An arginine, with a charged tip and a long greasy stem, lies among exposed isoleucines and a valine on copper resistance protein C from a Gammaproteobacteria bacterium. This patch of strands and loops is the site for a nanobody binder. All the structures and outcomes here are model predictions, and none has been tested by experiment.

Target sequence: MNLTKMIKACSCMLIFSSVMLVQAHTALKESTPGDGITIKVAPSHIDLVFNGPVRLIKLDLKAPDHEMPTSFQVQIDPTSNYRVETPNMHPGKFTVEWAAIGADGHTVTNAFSFTVDPNVTGD

Starting nanobody: QVQLVESGGGLVQPRGSLRLSCAASGFTSNIIFMSWYRQAPGKEREMVSTILVSSGATNYSDSVKGRFTISRDNAKNTVYLHMNSLKPEDTAVYYCNAFDLSSNPWGQGTQVTVSS

Predicted structure:
């Protein structure tokens, strides 16, 4: 098999990879606090950054034994950045459960967690 | 369980007008907002307009602002899309969608065709 045939085969594989990326679901690009992170000081807010404009329709902040109130309200206008005010949090592990509607009307649901530990020595 | 039925699609001339209806039935008391989406052949489905049930607040895509109006008849659980100044680019299947806390039902779609 000559070099020309190998180059043509490689080109076809690259085209398939590009198609897969175009059809990706709405995704949370990053959060603050980050998923799985341990922080020393309880946050006053949670930030969500999505890979494009979405309508955030659920944000639940859960402590180990109860759900905590936040400033979250459903907003009609799509955006890629959300900031939600949080209450005072005692040390422990917290889970944020969220749901968003993407530009095509598809709903995505996911979660992330973080830990508040005043005794953490990491920077 | 919420069921949505669209109606009012059809063939219309450029700069013409059309009114779409979306009747909601079943367990409708938890609907938070209702939306119109559209999908043209070979294109991604896109949001056209949304109305929030509680306040009546509305949102429109840039492509339809000033030409389309969404409204809701609370007594009939029906949402309308009043389409004015129609363009060939508005040709698509129009879908009704509702959001409640537990589901995100879709209607069957109604075809709108704008041609001279």

Numbering runs sequentially along each chain and follows no antibody scheme. Edited residues always belong to the binder, and the starting design is the first running best.

The first round puts tyrosine in place of Thr50, tyrosine in place of Phe99 and histidine in place of Asn104. Thr50, in CDR2, hydrogen-bonds to the target's Arg55 and rests against both it and Ile76. In CDR3, Phe99 covers the target's Ile57 and Ile101, while Asn104 hydrogen-bonds to its Thr107 and the backbone of Gly105. The predicted verdict is greatly reduced binding. No reliable pose emerges. Crowding by the larger side chains is plausible, but no single edit can be blamed.

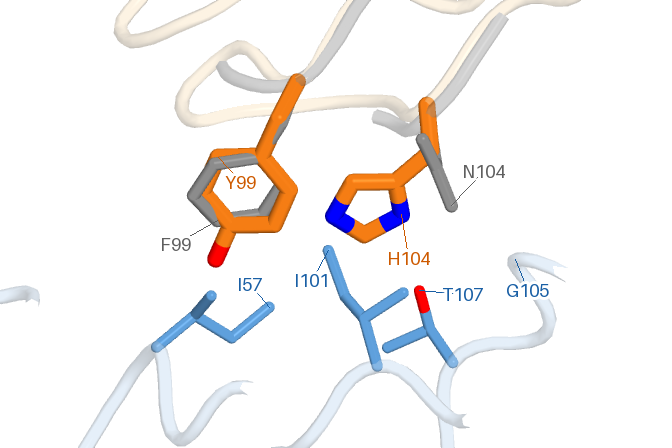
Tyrosine at 99 and histidine at 104, laid onto the starting pose by target Ile57, Ile101, Gly105 and Thr107, with old side chains gray, new ones orange and target residues blue. The close-ups each come from a single predicted structure, whose polar contacts are dashed; the description keeps to bonds found in a majority of the models.

Next comes glutamine in place of Phe33, a CDR1 residue whose ring lies against the target's Arg55, Ile57, Val74 and Ile101. When it is introduced, predicted binding declines sharply. The complex has no dependable arrangement, probably because a flexible, polar amide makes a poor cover for this largely nonpolar surface.

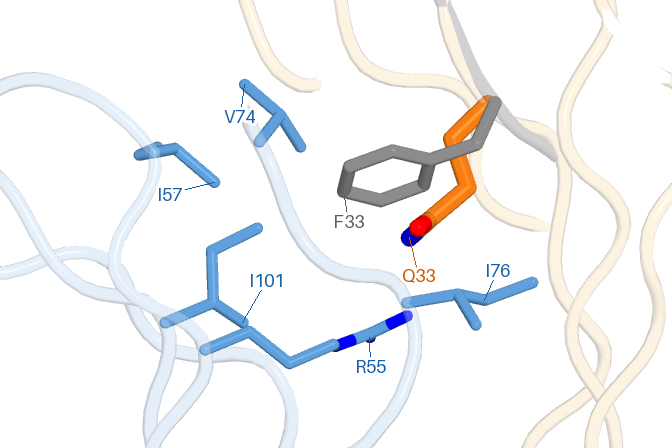
Glutamine at 33, laid onto the starting pose among target Arg55, Ile57, Val74, Ile76 and Ile101.

Serine in place of Thr58 alters a CDR2 residue that only grazes the target's Ile76. With it, the binder likely ranks alongside the running best. Serine grazes Ile76 too, and nearby contacts shuffle: the binder's Phe33 leaves Arg55 and joins Leu52 against Ile76, whose backbone gains a hydrogen bond from the binder's Asn59. The lost methyl group seems to matter little.

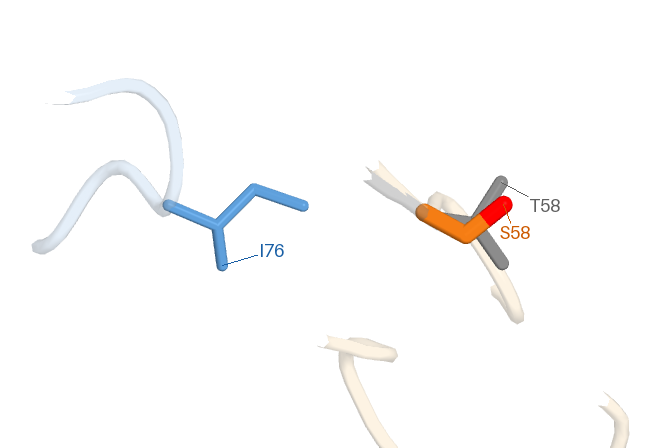
Serine at 58 beside target Ile76.

Tyrosine in place of Phe33 adds a hydroxyl to the ring that sits on the target's Arg55, Ile57, Val74 and Ile101. The computed verdict is essentially unchanged binding, so phenylalanine stays. Tyrosine trades Val74 for Ile76 and hydrogen-bonds to the backbone of the target's Gln75. Keeping the ring probably preserves the fit, and the new bond may only repay the cost of taking the hydroxyl out of water.

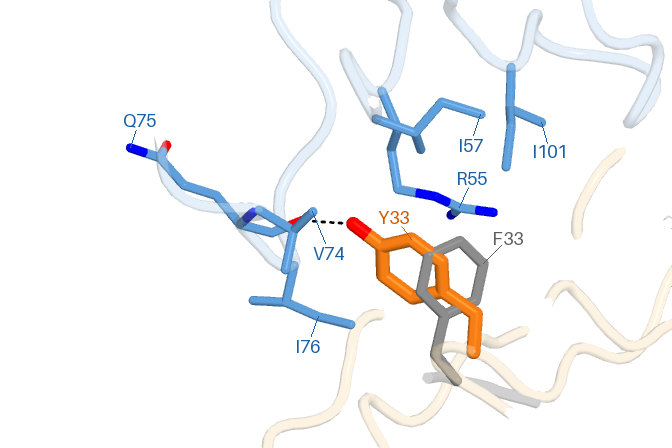
Tyrosine at 33 with target Arg55, Ile57, Val74, Gln75, Ile76 and Ile101.

Valine in place of Thr58 swaps a hydroxyl for a methyl at the fringe of the target's Ile76. Once it is introduced, modelled binding holds steady. The contact remains just as faint, which suggests that the hydroxyl does little for the interface.

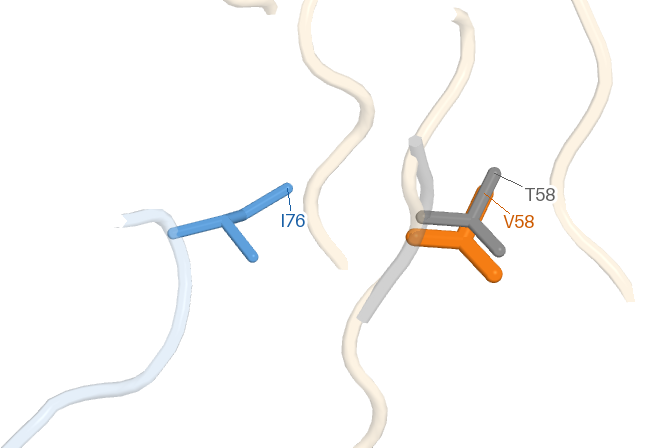
Valine at 58 beside target Ile76.

Glutamine in place of Asn104 lengthens the side chain that bonds to the target's Thr107 and Gly105 backbone. This binder is expected to rank level with the running best. Both hydrogen bonds go, leaving a light touch on Thr107, while the binder's Met47 gains a backbone-to-backbone bond with the target's Ala103. Either the gain offsets the losses or the original bonds are worth little.

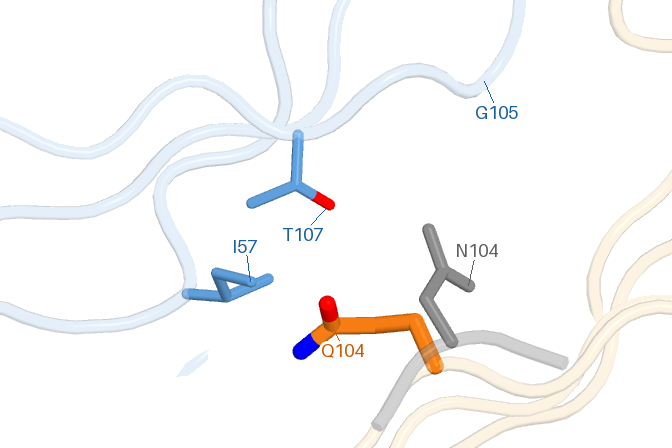
Glutamine at 104 near target Ile57, Gly105 and Thr107.

The next round combines tryptophan in place of Thr50, valine in place of Thr58 and tryptophan in place of Phe99. The old residues respectively engage the target's Arg55 and Ile76, brush its Ile76, and cover its Ile57 and Ile101. The predicted verdict is much weaker binding. No credible pose is found. Since the valine is neutral alone, suspicion falls on one or both bulky tryptophans.

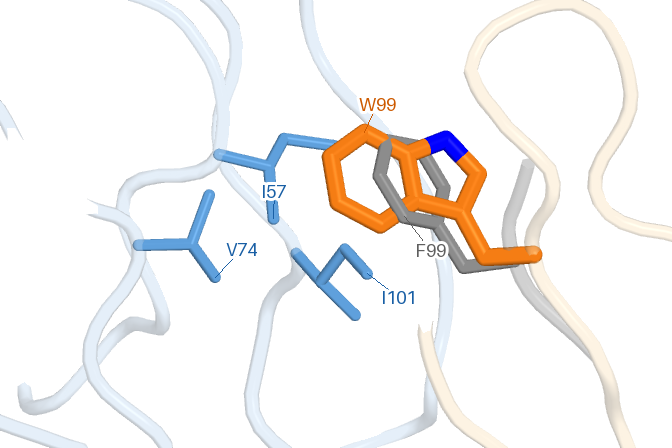
Tryptophan at 99, laid onto the starting pose by target Ile57, Val74 and Ile101.

Serine in place of Thr50 trims the residue that hydrogen-bonds to the target's Arg55 and leans on it and Ile76. When it enters the running best, computed binding stays about the same, and threonine is retained. Serine keeps the bond and the Ile76 contact but no longer packs against Arg55. A small side chain with a hydroxyl appears sufficient.

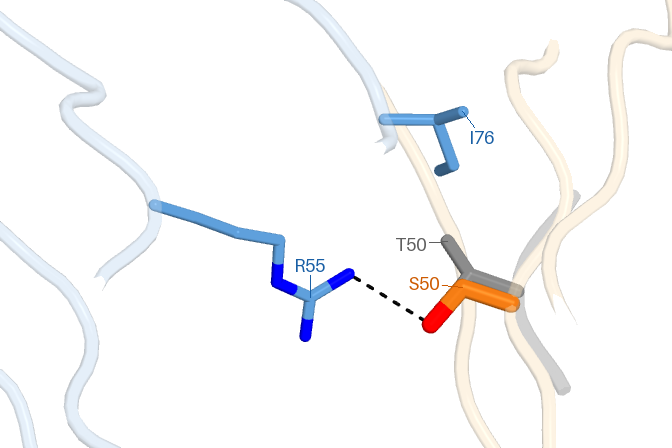
Serine at 50 with target Arg55 and Ile76.

A CDR2 round brings leucine in place of Thr50, leucine in place of Ile51 and tyrosine in place of Leu52. Thr50 holds the target's Arg55 and meets Ile76, which the other two only skim. With these edits, the binder likely ranks far below the running best. Its placement is too uncertain to interpret. Losing the small hydroxyl side chain at 50 could be responsible, but that change is never made alone.

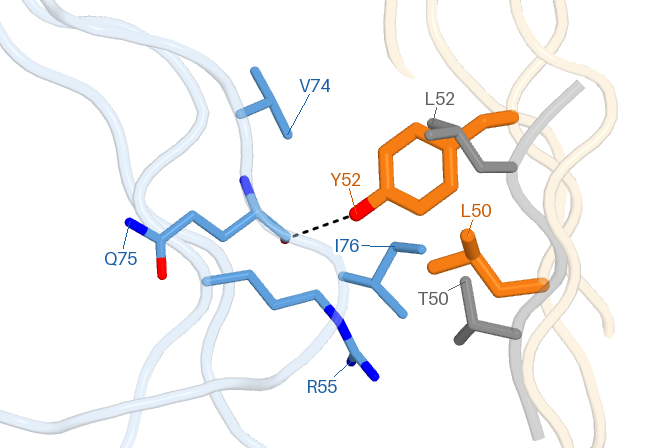
Leucine at 50 and tyrosine at 52 near target Arg55, Val74, Gln75 and Ile76.

Another round joins asparagine in place of Ser55, leucine in place of Phe99 and serine in place of Asp100. Of these, only Phe99 has steady partners, the target's Ile57 and Ile101. The predicted verdict is greatly improved binding, and all three edits are carried forward in a new running best.

Leucine keeps both partners, and the other two new residues make no lasting contact. The binder's Ile32 and Leu52 now reach the target's Val74, and Phe33 moves from Ile101 to Ile76. The binder's Tyr37 slips off the target's Asp104, and its Asn104 loses the bond to Thr107. A smaller side chain at 99 may let the surfaces settle together, or removing the aspartate's charge may help, but the credit belongs to the set.

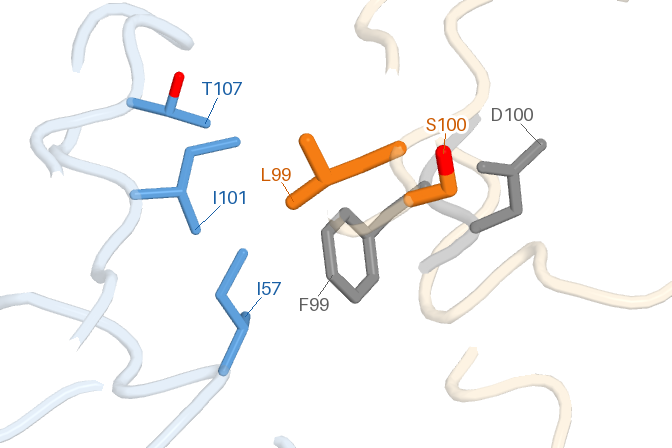
Leucine at 99 and serine at 100 near target Ile57, Ile101 and Thr107.

That design now receives isoleucine in place of Phe33, glutamine in place of Asn59 and phenylalanine in place of Leu101. Phe33 spans the target's Arg55, Ile57, Val74 and Ile76. Asn59, in CDR2, rests on its Ile76 and bonds to Asp77, and Leu101, in CDR3, meets its Ile57 and Lys58. With the edits introduced, modelled binding falls steeply. No trustworthy pose results. Removal of the ring at 33 is a likely contributor, though the effects cannot be separated.

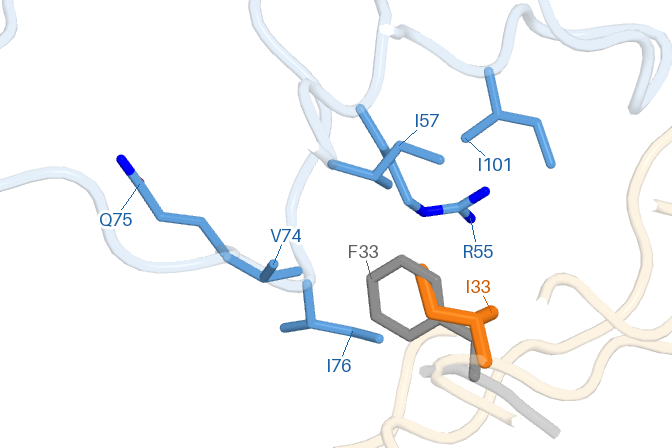
Isoleucine at 33 among target Arg55, Ile57, Val74, Gln75, Ile76 and Ile101.

Glutamate in place of Phe33, leucine in place of Thr58 and valine in place of Leu101 arrive together. They replace the ring over the target's Arg55 and its nonpolar neighbours, a faint touch on Ile76, and the packing against Ile57 and Lys58. This binder is expected to rank far beneath the running best. The pose shifts: glutamate forms a salt bridge with Arg55, leucine has no stable partner, and valine meets the target's Lys58 and Ala99. The binder's Thr50 and Ala57 leave Ile76, and Asn59 releases Asp77. The charge pair apparently cannot make up for so much lost contact.

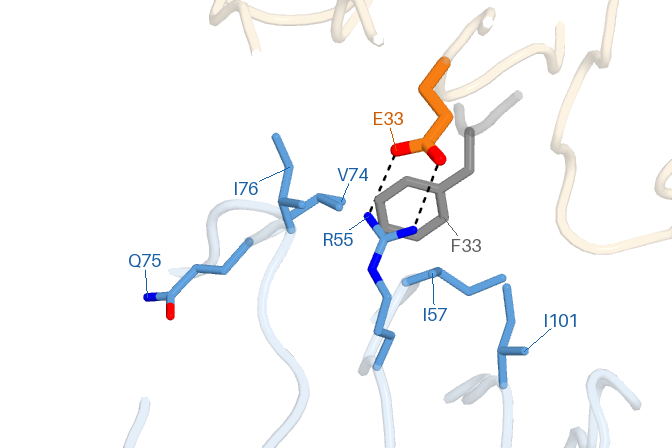
Glutamate at 33 among target Arg55, Ile57, Val74, Gln75, Ile76 and Ile101.

Valine in place of Phe33 puts a short, branched group where the ring spans the target's Arg55, Ile57, Val74 and Ile76. The computed verdict is severely reduced binding. There is no convincing pose. Nonpolar character alone seems insufficient, presumably because valine lacks the ring's reach and flat face.

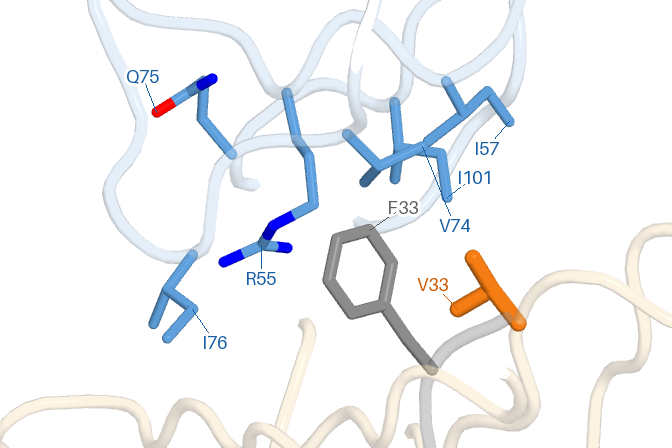
Valine at 33 among target Arg55, Ile57, Val74, Gln75, Ile76 and Ile101.

Isoleucine in place of Thr58 returns to the residue that skims the target's Ile76. When it is introduced, predicted binding improves, and this becomes the running best. Isoleucine itself still hardly reaches Ile76. The gains are in the binder's framework, where contacts seen in the starting design reappear: Tyr37 bonds to the target's Arg55 and packs against Asp104, and Trp106 meets Gly105. The effect may be indirect, and the contacts do not explain why valine gave no such benefit in the starting design.

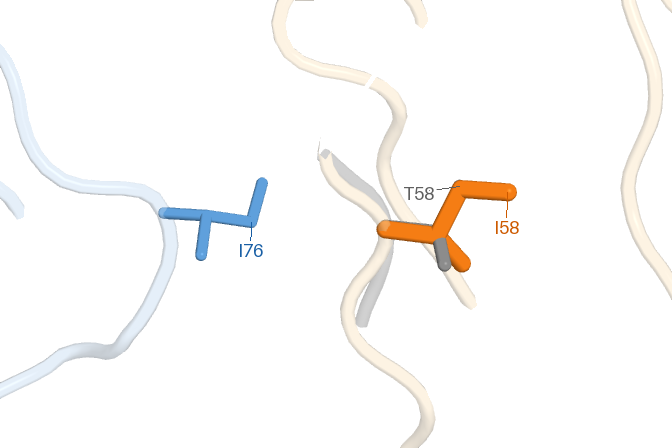
Isoleucine at 58 beside target Ile76.

Glycine in place of Phe33 removes the whole side chain lying over the target's Arg55, Ile57, Val74 and Ile76. With it, the binder likely ranks far below the running best. The model settles on no firm pose, as would be expected if the ring anchors the interface.

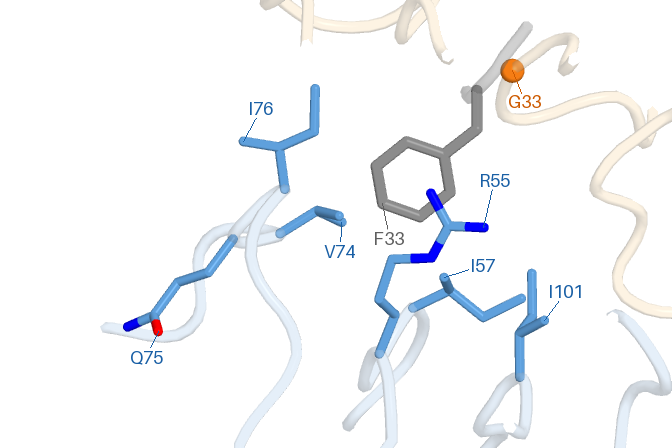
Glycine at 33 among target Arg55, Ile57, Val74, Gln75, Ile76 and Ile101.

Isoleucine in place of Leu101 moves the branch point of a side chain that now packs against the target's Ile57. The predicted verdict is much the same binding, so leucine stays. Isoleucine keeps Ile57 and adds the target's Lys58, while the binder's Asn104 comes against Thr107. Either aliphatic shape seems to serve.

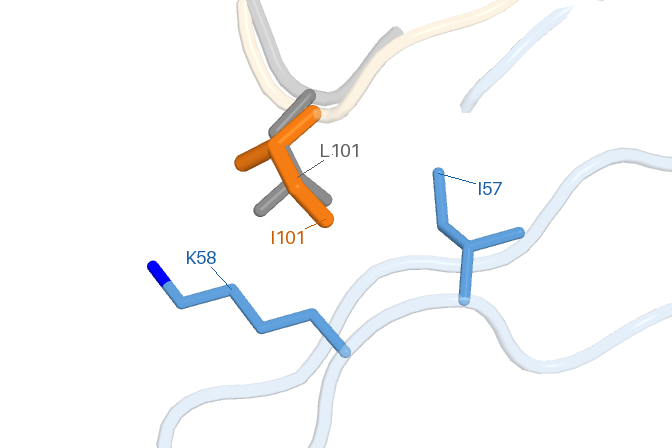
Isoleucine at binder position 101 with target Ile57 and Lys58.

Aspartate in place of Phe33 sets a negative charge where the ring meets the target's Arg55, Ile57, Val74 and Ile76. On its introduction, computed binding drops heavily. Aspartate forms a salt bridge with Arg55 but makes none of the ring's nonpolar contacts. The binder's Tyr37 and Thr50 both lose their hydrogen bonds to that arginine, although Leu52 gains Ile76. The acid probably draws Arg55 from its existing partners while leaving the greasy patch uncovered.

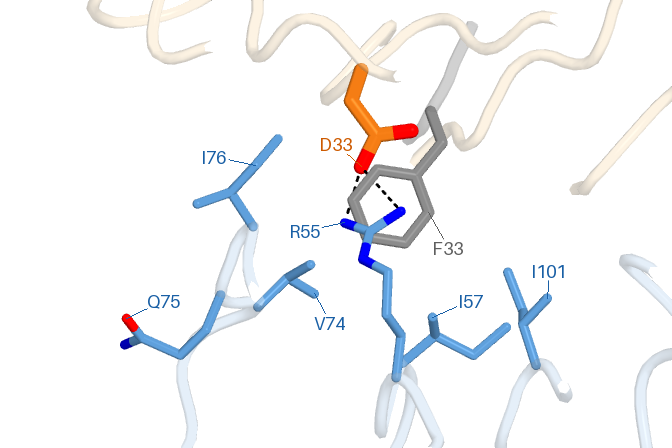
Aspartate at 33 among target Arg55, Ile57, Val74, Gln75, Ile76 and Ile101.

Phenylalanine in place of Leu101, this time alone, enlarges the side chain resting on the target's Ile57. The binder is expected to rank below the running best. The ring lies against the target's Lys58 and gives up Ile57, which suggests that Ile57 is the more valuable partner.

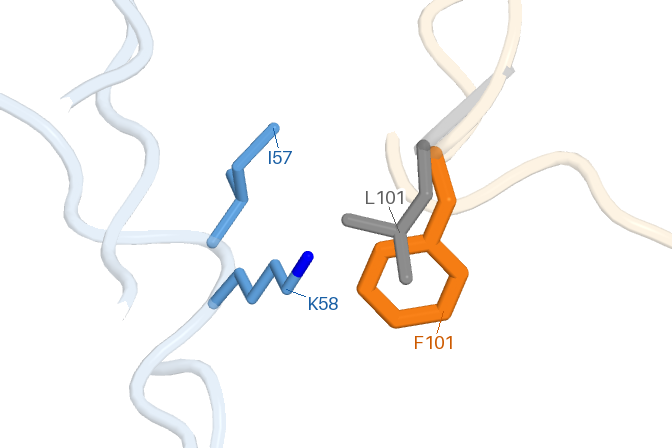
Phenylalanine at binder position 101 with target Ile57 and Lys58.

Arginine in place of Asn104 changes the residue that hydrogen-bonds to the backbone of the target's Gly105. The predicted verdict is sharply reduced binding. Arginine keeps that bond, but the binder's Tyr37 loses its bond to the target's Arg55. Since glutamine was tolerated earlier, the extra length or positive charge may be the trouble, though the contacts do not fully explain so large a fall.

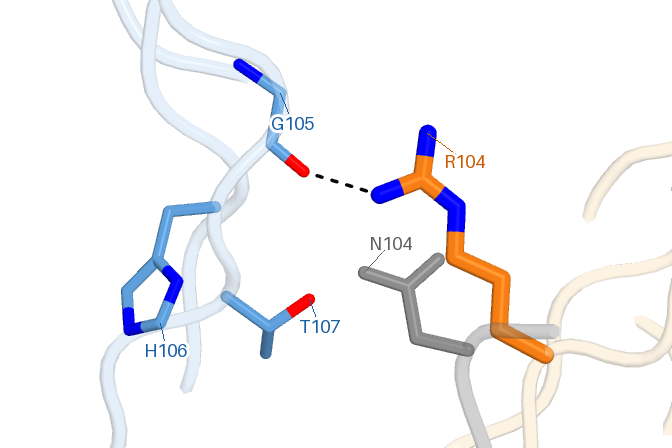
Arginine at 104 near target Gly105, His106 and Thr107.

The best design overall carries asparagine in place of Ser55, isoleucine in place of Thr58, leucine in place of Phe99 and serine in place of Asp100. It is predicted to bind far better than the starting nanobody, with a confidently modelled interface.

Final nanobody: QVQLVESGGGLVQPRGSLRLSCAASGFTSNIIFMSWYRQAPGKEREMVSTILVSNGAINYSDSVKGRFTISRDNAKNTVYLHMNSLKPEDTAVYYCNALSLSSNPWGQGTQVTVSS

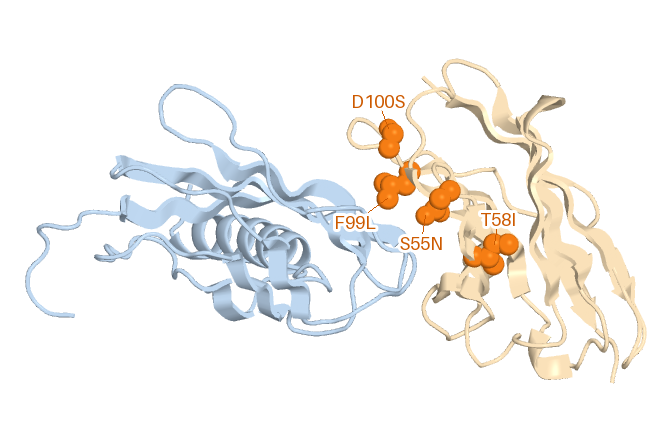
The whole final complex, with the target pale blue, the binder pale orange and the side chains that differ from the start as orange spheres.

Above all, the predictions favor an aromatic ring at binder position 33, phenylalanine or tyrosine, over the target's Arg55 and the nonpolar residues around it. Smaller, polar and acidic replacements all fare badly, even with a salt bridge. Arg55 seems best served by neutral hydrogen bonds from the binder's Tyr37 and a threonine or serine at 50. Larger residues at 50 appear only in poorly ranked combinations.

The target's Ile57 and Ile101 appear to suit medium aliphatic side chains: leucine at binder position 99, supported only together with Asn55 and Ser100, and leucine or isoleucine at 101. The target's loop from Val74 to Asp77 is held by the binder's Ile32, Leu52, Ala57 and Asn59, with isoleucine favored nearby at 58. Its stretch from Ala103 to Gly105 is held by framework residues Tyr37, Arg45, Met47 and Trp106, together with a neutral amide at binder position 104. The predictions argue against arginine at 104, phenylalanine at 101, tyrosine or tryptophan at 50 and 99 together, and any exchange of the ring at 33 for a charge.